# Tuning a minibinder against adenosylcobinamide kinase

Target, adenosylcobinamide kinase from Bacillota: MEMIIGGAYQGKTEYARKQYPQLRWSDGGSVTEEELMNAQGVTGFQQYIRSELENGKDVSDLAEKIICKNPDIVLVSQEVGYGVVPVDAFDRKYREAVGRVCTKLAAYSHKVTRVICGIGTVIKDD

Starting binder, 65 residues: SLIIEYIYSVLDYLYNKYSYSEDVKEDVDEKREFIKDVVLGGEVDKDIFLENFKKFVKDIEDDLN

The predicted pose of the binder on its target:
């Protein structure tokens, strides 16, 4: 598993497409669970989590499911911080869920790259 | 550098204009640290950084306007 992470406007998707131009990319905002478990690469992985929570679904076991069913996936996800707590209760739940799921996935991943201003820095390489 | 001073003024502008967006505030803070630690350290060309930066400003403005 590999992860490419960064803030919302850091250019992580463009970075990922340039690194893996041969990889078939799926949009995390539109994939089903079945498509996610069979995908090569997924952009906007945080949008998959958002969609599941909007539909009243639980994502507490999502990292374990992906590790079990699709351990070789390349994920592009927004990295969320805790600098300012959002006032919206759903946005707090969403940001917490992204953080928890992505922390487990990053721990499993052999490579994690952080993208800032379109520039990738490898922060984990096993 | 005039390039770096320009970038800092645009970051201040974005932070204030889009202060209701947690994503923008986090991105501005992360870009400030990146400038301080990487760009001013000479690890990244300032003109290349400026071109990437202009694109991110456009993406923010297109998304939130």

The site on the target comprised the Gly7–Gln10 loop, the stretch from Gln78 to Val84, the strands flanking Cys117 and Gly118, and the helical residues Glu14 and Arg95. The binder met it with its second and third helices. All structures and outcomes here were computed, and none was tested experimentally.

Each design was compared with the parent sequence, meaning the best one up to that point. Mutations were carried forward only where stated.

## 1. D63I

Binder Asp63, in helix 3, hydrogen-bonded to target Tyr9 and lay against it. Isoleucine was predicted to be harmless, with no advantage. It still touched Tyr9, but the binder shifted and its Asp23 lost contact with target Ala8 and Gln78. The bond to Tyr9 appeared dispensable.

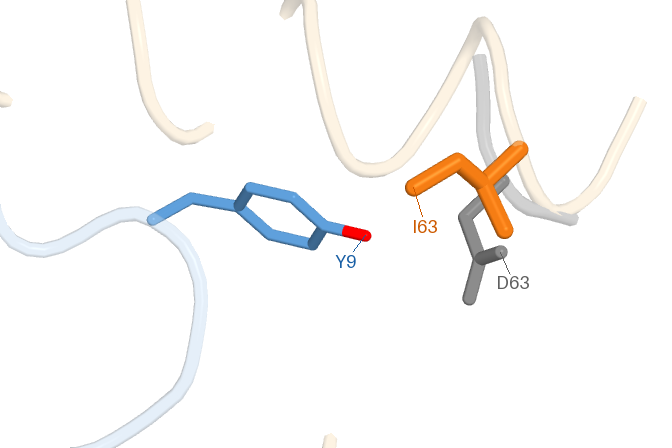
D63I beside target Tyr9, with the old binder laid onto the new pose, the old side chain gray, the new one orange and the target blue. Dashes in these pictures mark polar contacts in a single prediction; the text counts only contacts that most of the models share.

## 2. N52W

In helix 3, binder Asn52 rested on target Cys117 and hydrogen-bonded to its backbone. The tryptophan design came out behind in the prediction. It could not be placed reliably, perhaps because a bulky ring could not reproduce the small amide's fit.

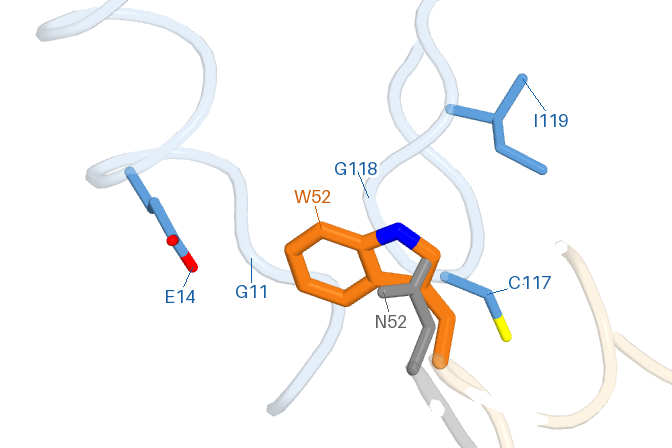
N52W near target Cys117, Gly118 and Ile119.

## 3. E26W

Binder Glu26, in helix 2, hydrogen-bonded to the backbone of target Gly81 and formed a salt bridge with Arg95. Tryptophan was computed to be highly unfavorable. No dependable pose emerged, suggesting that this polar spot could not accommodate a large aromatic group.

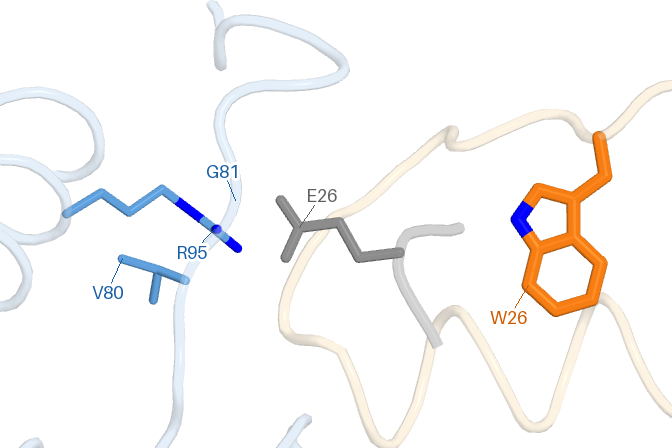
E26W laid onto the parent's pose, with target Val80, Gly81 and Arg95.

## 4. D63W

Tryptophan replaced binder Asp63, the hydrogen-bond partner of target Tyr9. This design was expected to be a much weaker binder, and its placement was uncertain. Since isoleucine had been tolerated, bulk was a likelier cause than the missing bond.

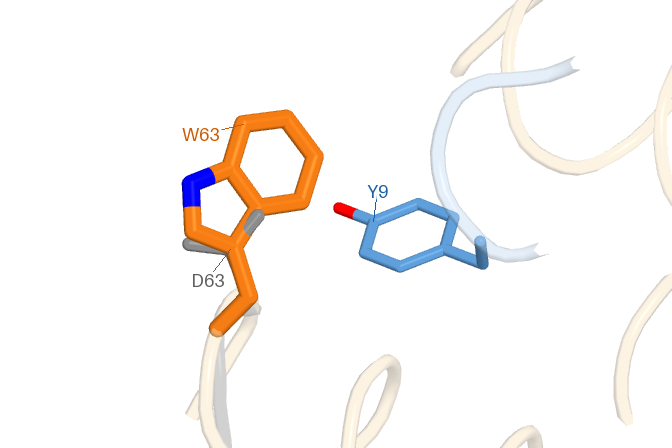
D63W laid onto the parent's pose, beside target Tyr9.

## 5. D23T

From helix 2, binder Asp23 touched target Ala8, hydrogen-bonded to Gln78 and paired with Arg95. Threonine was predicted to be harmful and left the pose unresolved. A neutral, branched side chain probably could not serve both polar partners as the carboxylate had.

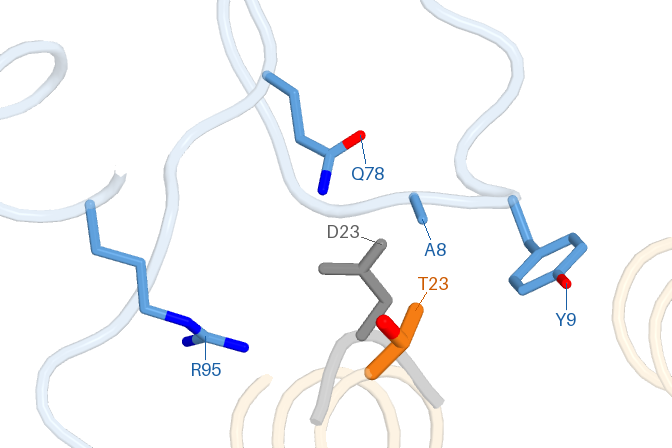
D23T among target Ala8, Tyr9, Gln78 and Arg95.

## 6. F34N

Binder Phe34, in helix 2, lay across target Ile116 and Ile119. With asparagine, the design fell far behind in the prediction. No convincing complex formed, plausibly because a small polar amide covered the two hydrophobic side chains poorly.

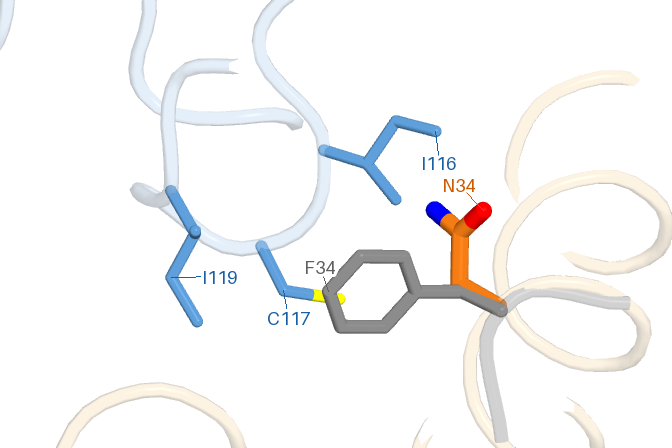
F34N laid onto the parent's pose, with target Ile116, Cys117 and Ile119.

## 7. I60M

Binder Ile60, in helix 3, leaned on target Tyr9. Methionine was computed to be highly favorable, and this design became the parent sequence. Met60 kept the Tyr9 contact, while binder Phe56 traded Tyr9 for target Gly118. A flexible, unbranched chain may have fitted the aromatic ring better.

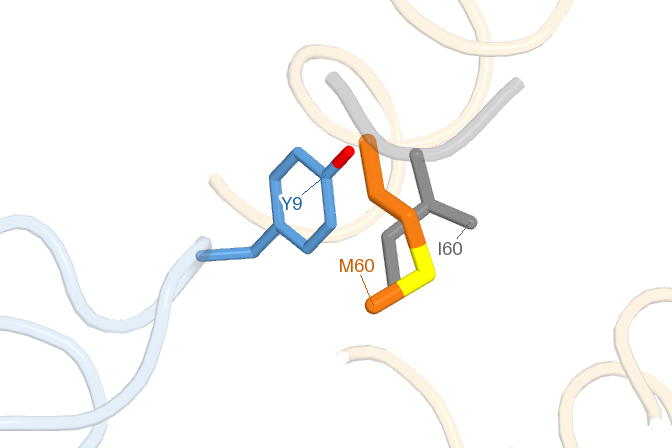
I60M next to target Tyr9.

## 8. V24I

In helix 2, binder Val24 only grazed target Tyr9. Isoleucine was predicted to be very harmful. It made no lasting target contact, binder Asp23 left target Ala8, and binder Glu26 lost its bond to Gly81. The extra carbon may have disturbed the seating of the helix.

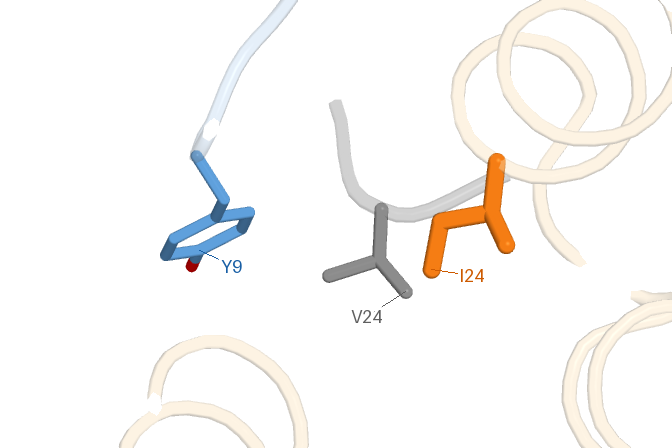
V24I shown with target Tyr9.

## 9. L64V

Binder Leu64, near the end of helix 3, brushed target Tyr9. The valine design was expected to be a weaker binder. Val64 touched Tyr9 just as lightly, and binder Glu30 gained a hydrogen bond to the backbone of target Gly7. These contacts did not explain the decline.

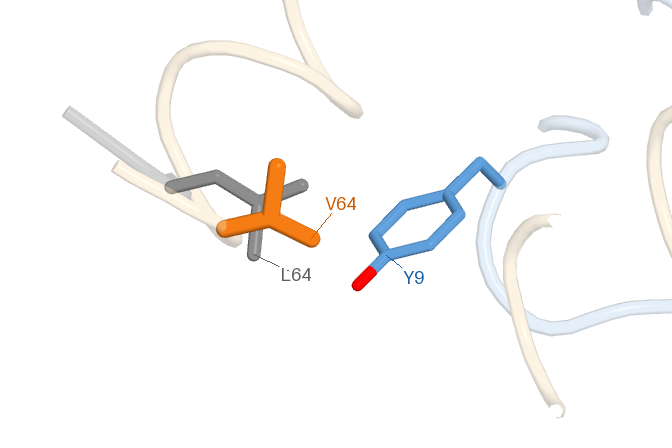
L64V near target Tyr9.

## 10. E22K

Binder Glu22, in helix 2, sat against target Val84. Lysine was computed to be strongly unfavorable and gave no trustworthy pose. Repulsion from nearby target Arg95 was one possible cause.

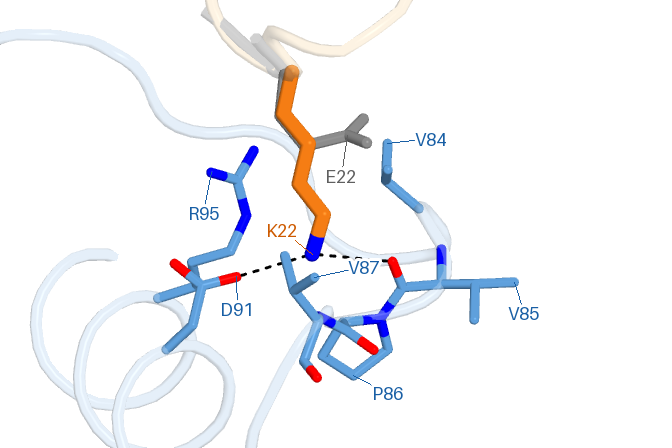
E22K with target Val84, Asp91 and Arg95.

## 11. F49L

The ring of binder Phe49, in helix 3, contacted target Cys117. Leucine came out far behind in the prediction. It still reached Cys117, but other contacts rearranged: binder Phe34 gained packing against that cysteine while Asn52 lost it. The ring may have helped organize this patch.

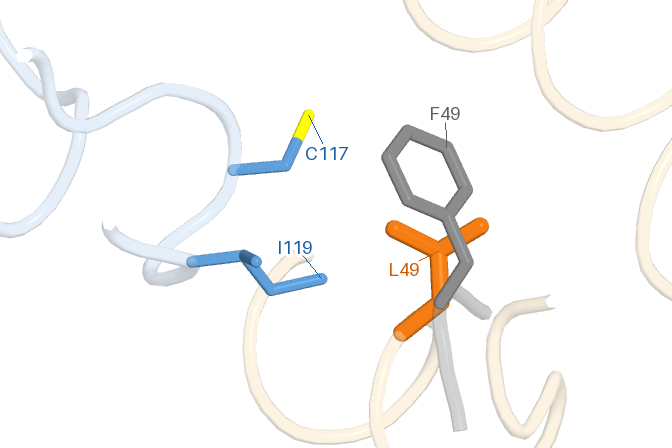
F49L beside target Cys117 and Ile119.

## 12. E26Q

Glutamine replaced binder Glu26, which bonded to the backbone of target Gly81 and paired with Arg95. The mutation was predicted to be helpful and joined I60M in the parent sequence. Gln26 gave up the salt bridge but hydrogen-bonded to the backbones of both target Glu79 and Gly81. An amide can donate as well as accept hydrogen bonds, which probably suited this loop.

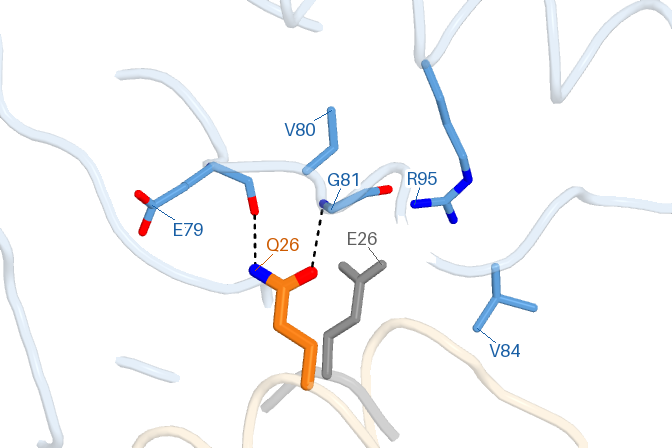
E26Q with target Glu79, Gly81 and Arg95.

## 13. M60I

Binder Met60, lying against target Tyr9, reverted to isoleucine. The result was expected to be a much weaker binder. Ile60 still met Tyr9, and binder Val24 and Phe56 now pressed on it too. As in design 7, fit seemed to matter more than how many residues surrounded the ring.

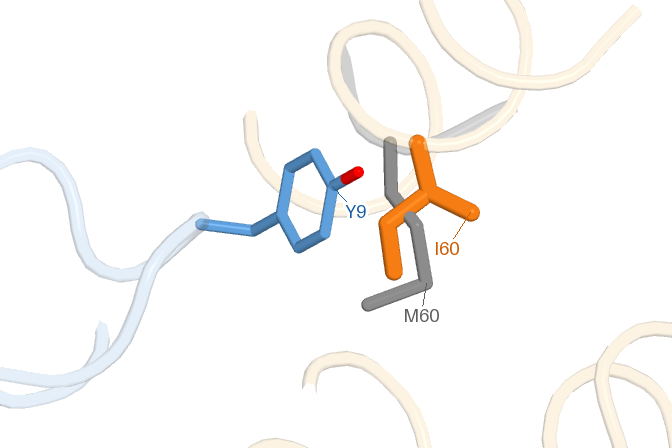
M60I beside target Tyr9.

## 14. F49M

Methionine took the place of binder Phe49, which rested on target Cys117. It was predicted to be very harmful. Met49 had no consistent target contact, and binder Asn52 again lost its packing on Cys117. Together with leucine, this suggested that hydrophobicity could not substitute for the ring's shape.

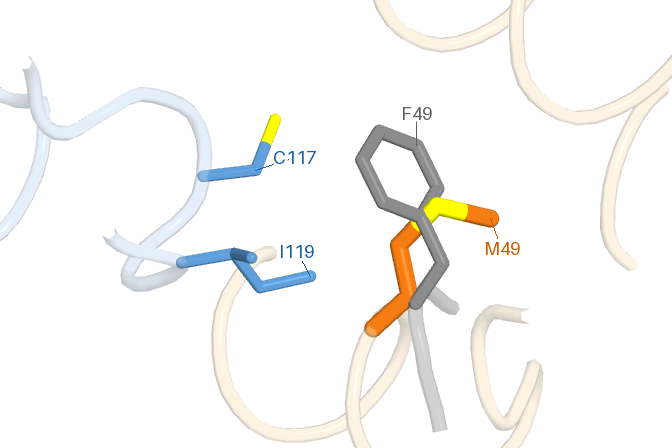
F49M near target Cys117 and Ile119.

## 15. F34M

Binder Phe34, covering target Ile116 and Ile119, became methionine. The change was computed to be unfavorable. Both contacts survived, and binder Phe49 also reached Ile119. Methionine apparently suited the patch better than asparagine, but lacked phenylalanine's broad, rigid face.

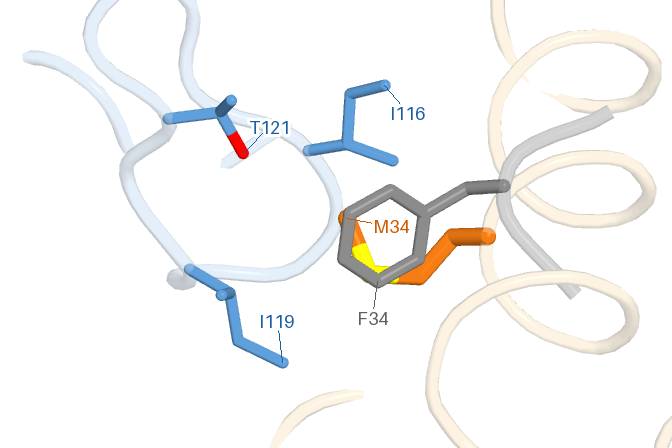
F34M with target Ile116, Ile119 and Thr121.

## 16. E22A

Binder Glu22, next to target Val84, was shortened to alanine. The design came out level in the prediction. Ala22 still touched Val84, so lysine's penalty had probably come from its own charge or length rather than from removal of the acid.

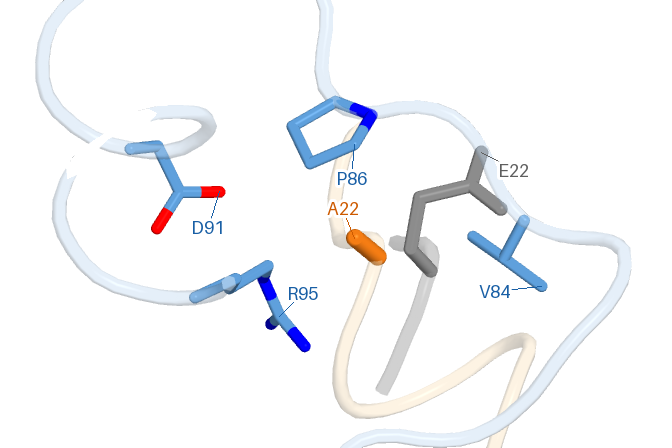
E22A near target Val84, Asp91 and Arg95.

## 17. E30D

Binder Glu30, in helix 2, hydrogen-bonded to target Gln10, touched Ile116 and lay near the like-charged Glu79. Aspartate came out ahead in the prediction and was kept. Asp30 stayed near Glu79 but exchanged the other contacts for a salt bridge with target Arg114. Binder Leu64 settled against Tyr9, while Gln26 lost both backbone bonds. The new charge pair likely outweighed these losses.

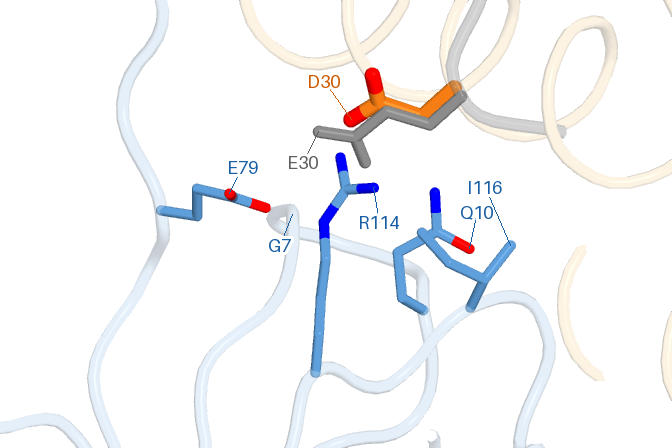
E30D among target Gln10, Glu79, Arg114 and Ile116.

## 18. V38K

Binder Val38, in helix 2, had no persistent target contact. Lysine was predicted to be harmless but brought no gain. It merely skimmed target Thr121, consistent with a position at the edge of the interface.

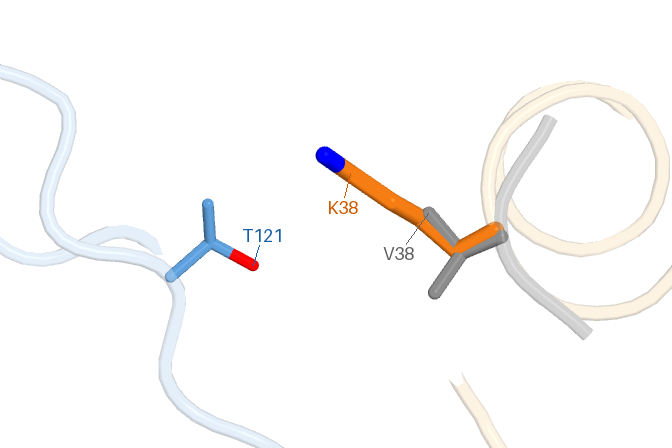
V38K near target Thr121.

## 19. K31T

Binder Lys31, in helix 2, hydrogen-bonded to target Gln10 and the Tyr9 backbone, and lay along Gln10 and Cys117. The threonine design was expected to be a stronger binder and became the parent sequence. Thr31 kept only the Gln10 bond. Among other shifts, binder Phe49 and Asn52 reached target Ile119, and Phe56 regained Tyr9, though binder Phe53 left Cys117. The shorter side chain may have let helix 3 settle more favorably.

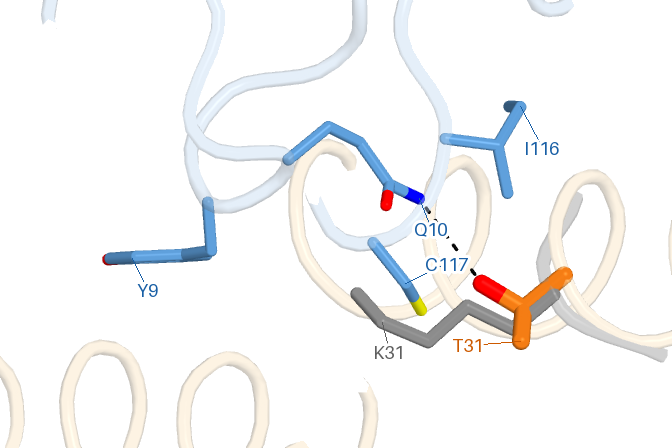
K31T with target Tyr9, Gln10, Ile116 and Cys117.

## What the predictions favored

The best design overall, E26Q+E30D+K31T+I60M, came out far ahead of the start and had a confidently predicted interface.

Final sequence: SLIIEYIYSVLDYLYNKYSYSEDVKQDVDDTREFIKDVVLGGEVDKDIFLENFKKFVKDMEDDLN

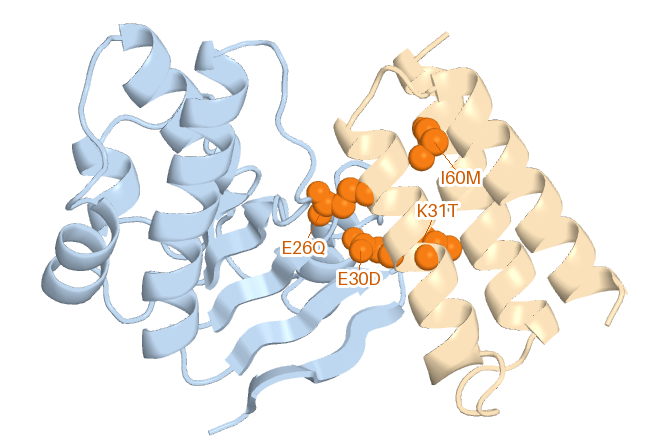
The final complex, with the target pale blue, the binder pale orange and the mutated side chains as orange spheres.

On binder helix 2, the predictions favored compact polar side chains: Asp23 for target Gln78 and Arg95, Asp30 for Arg114, and Thr31 for Gln10. Position 26 preferred a neutral amide, which in the final model bonded to the backbone of target Glu79. Binder Asp27 bonded to the backbones of target Ala8 and Tyr9, and Lys55 in helix 3 paired with target Glu14, but neither was varied.

Around target Ile116, Cys117 and Ile119, the predictions favored aromatic rings at binder positions 34 and 49, with Asn52 bonding to the Cys117 backbone. Target Tyr9 was best served by flexible Met60, with Leu64 preferred to valine.

The binder changes to avoid were tryptophan at 26, 52 or 63, lysine at 22, threonine at 23, isoleucine at 24 or 60, and loss of the ring at 34 or 49.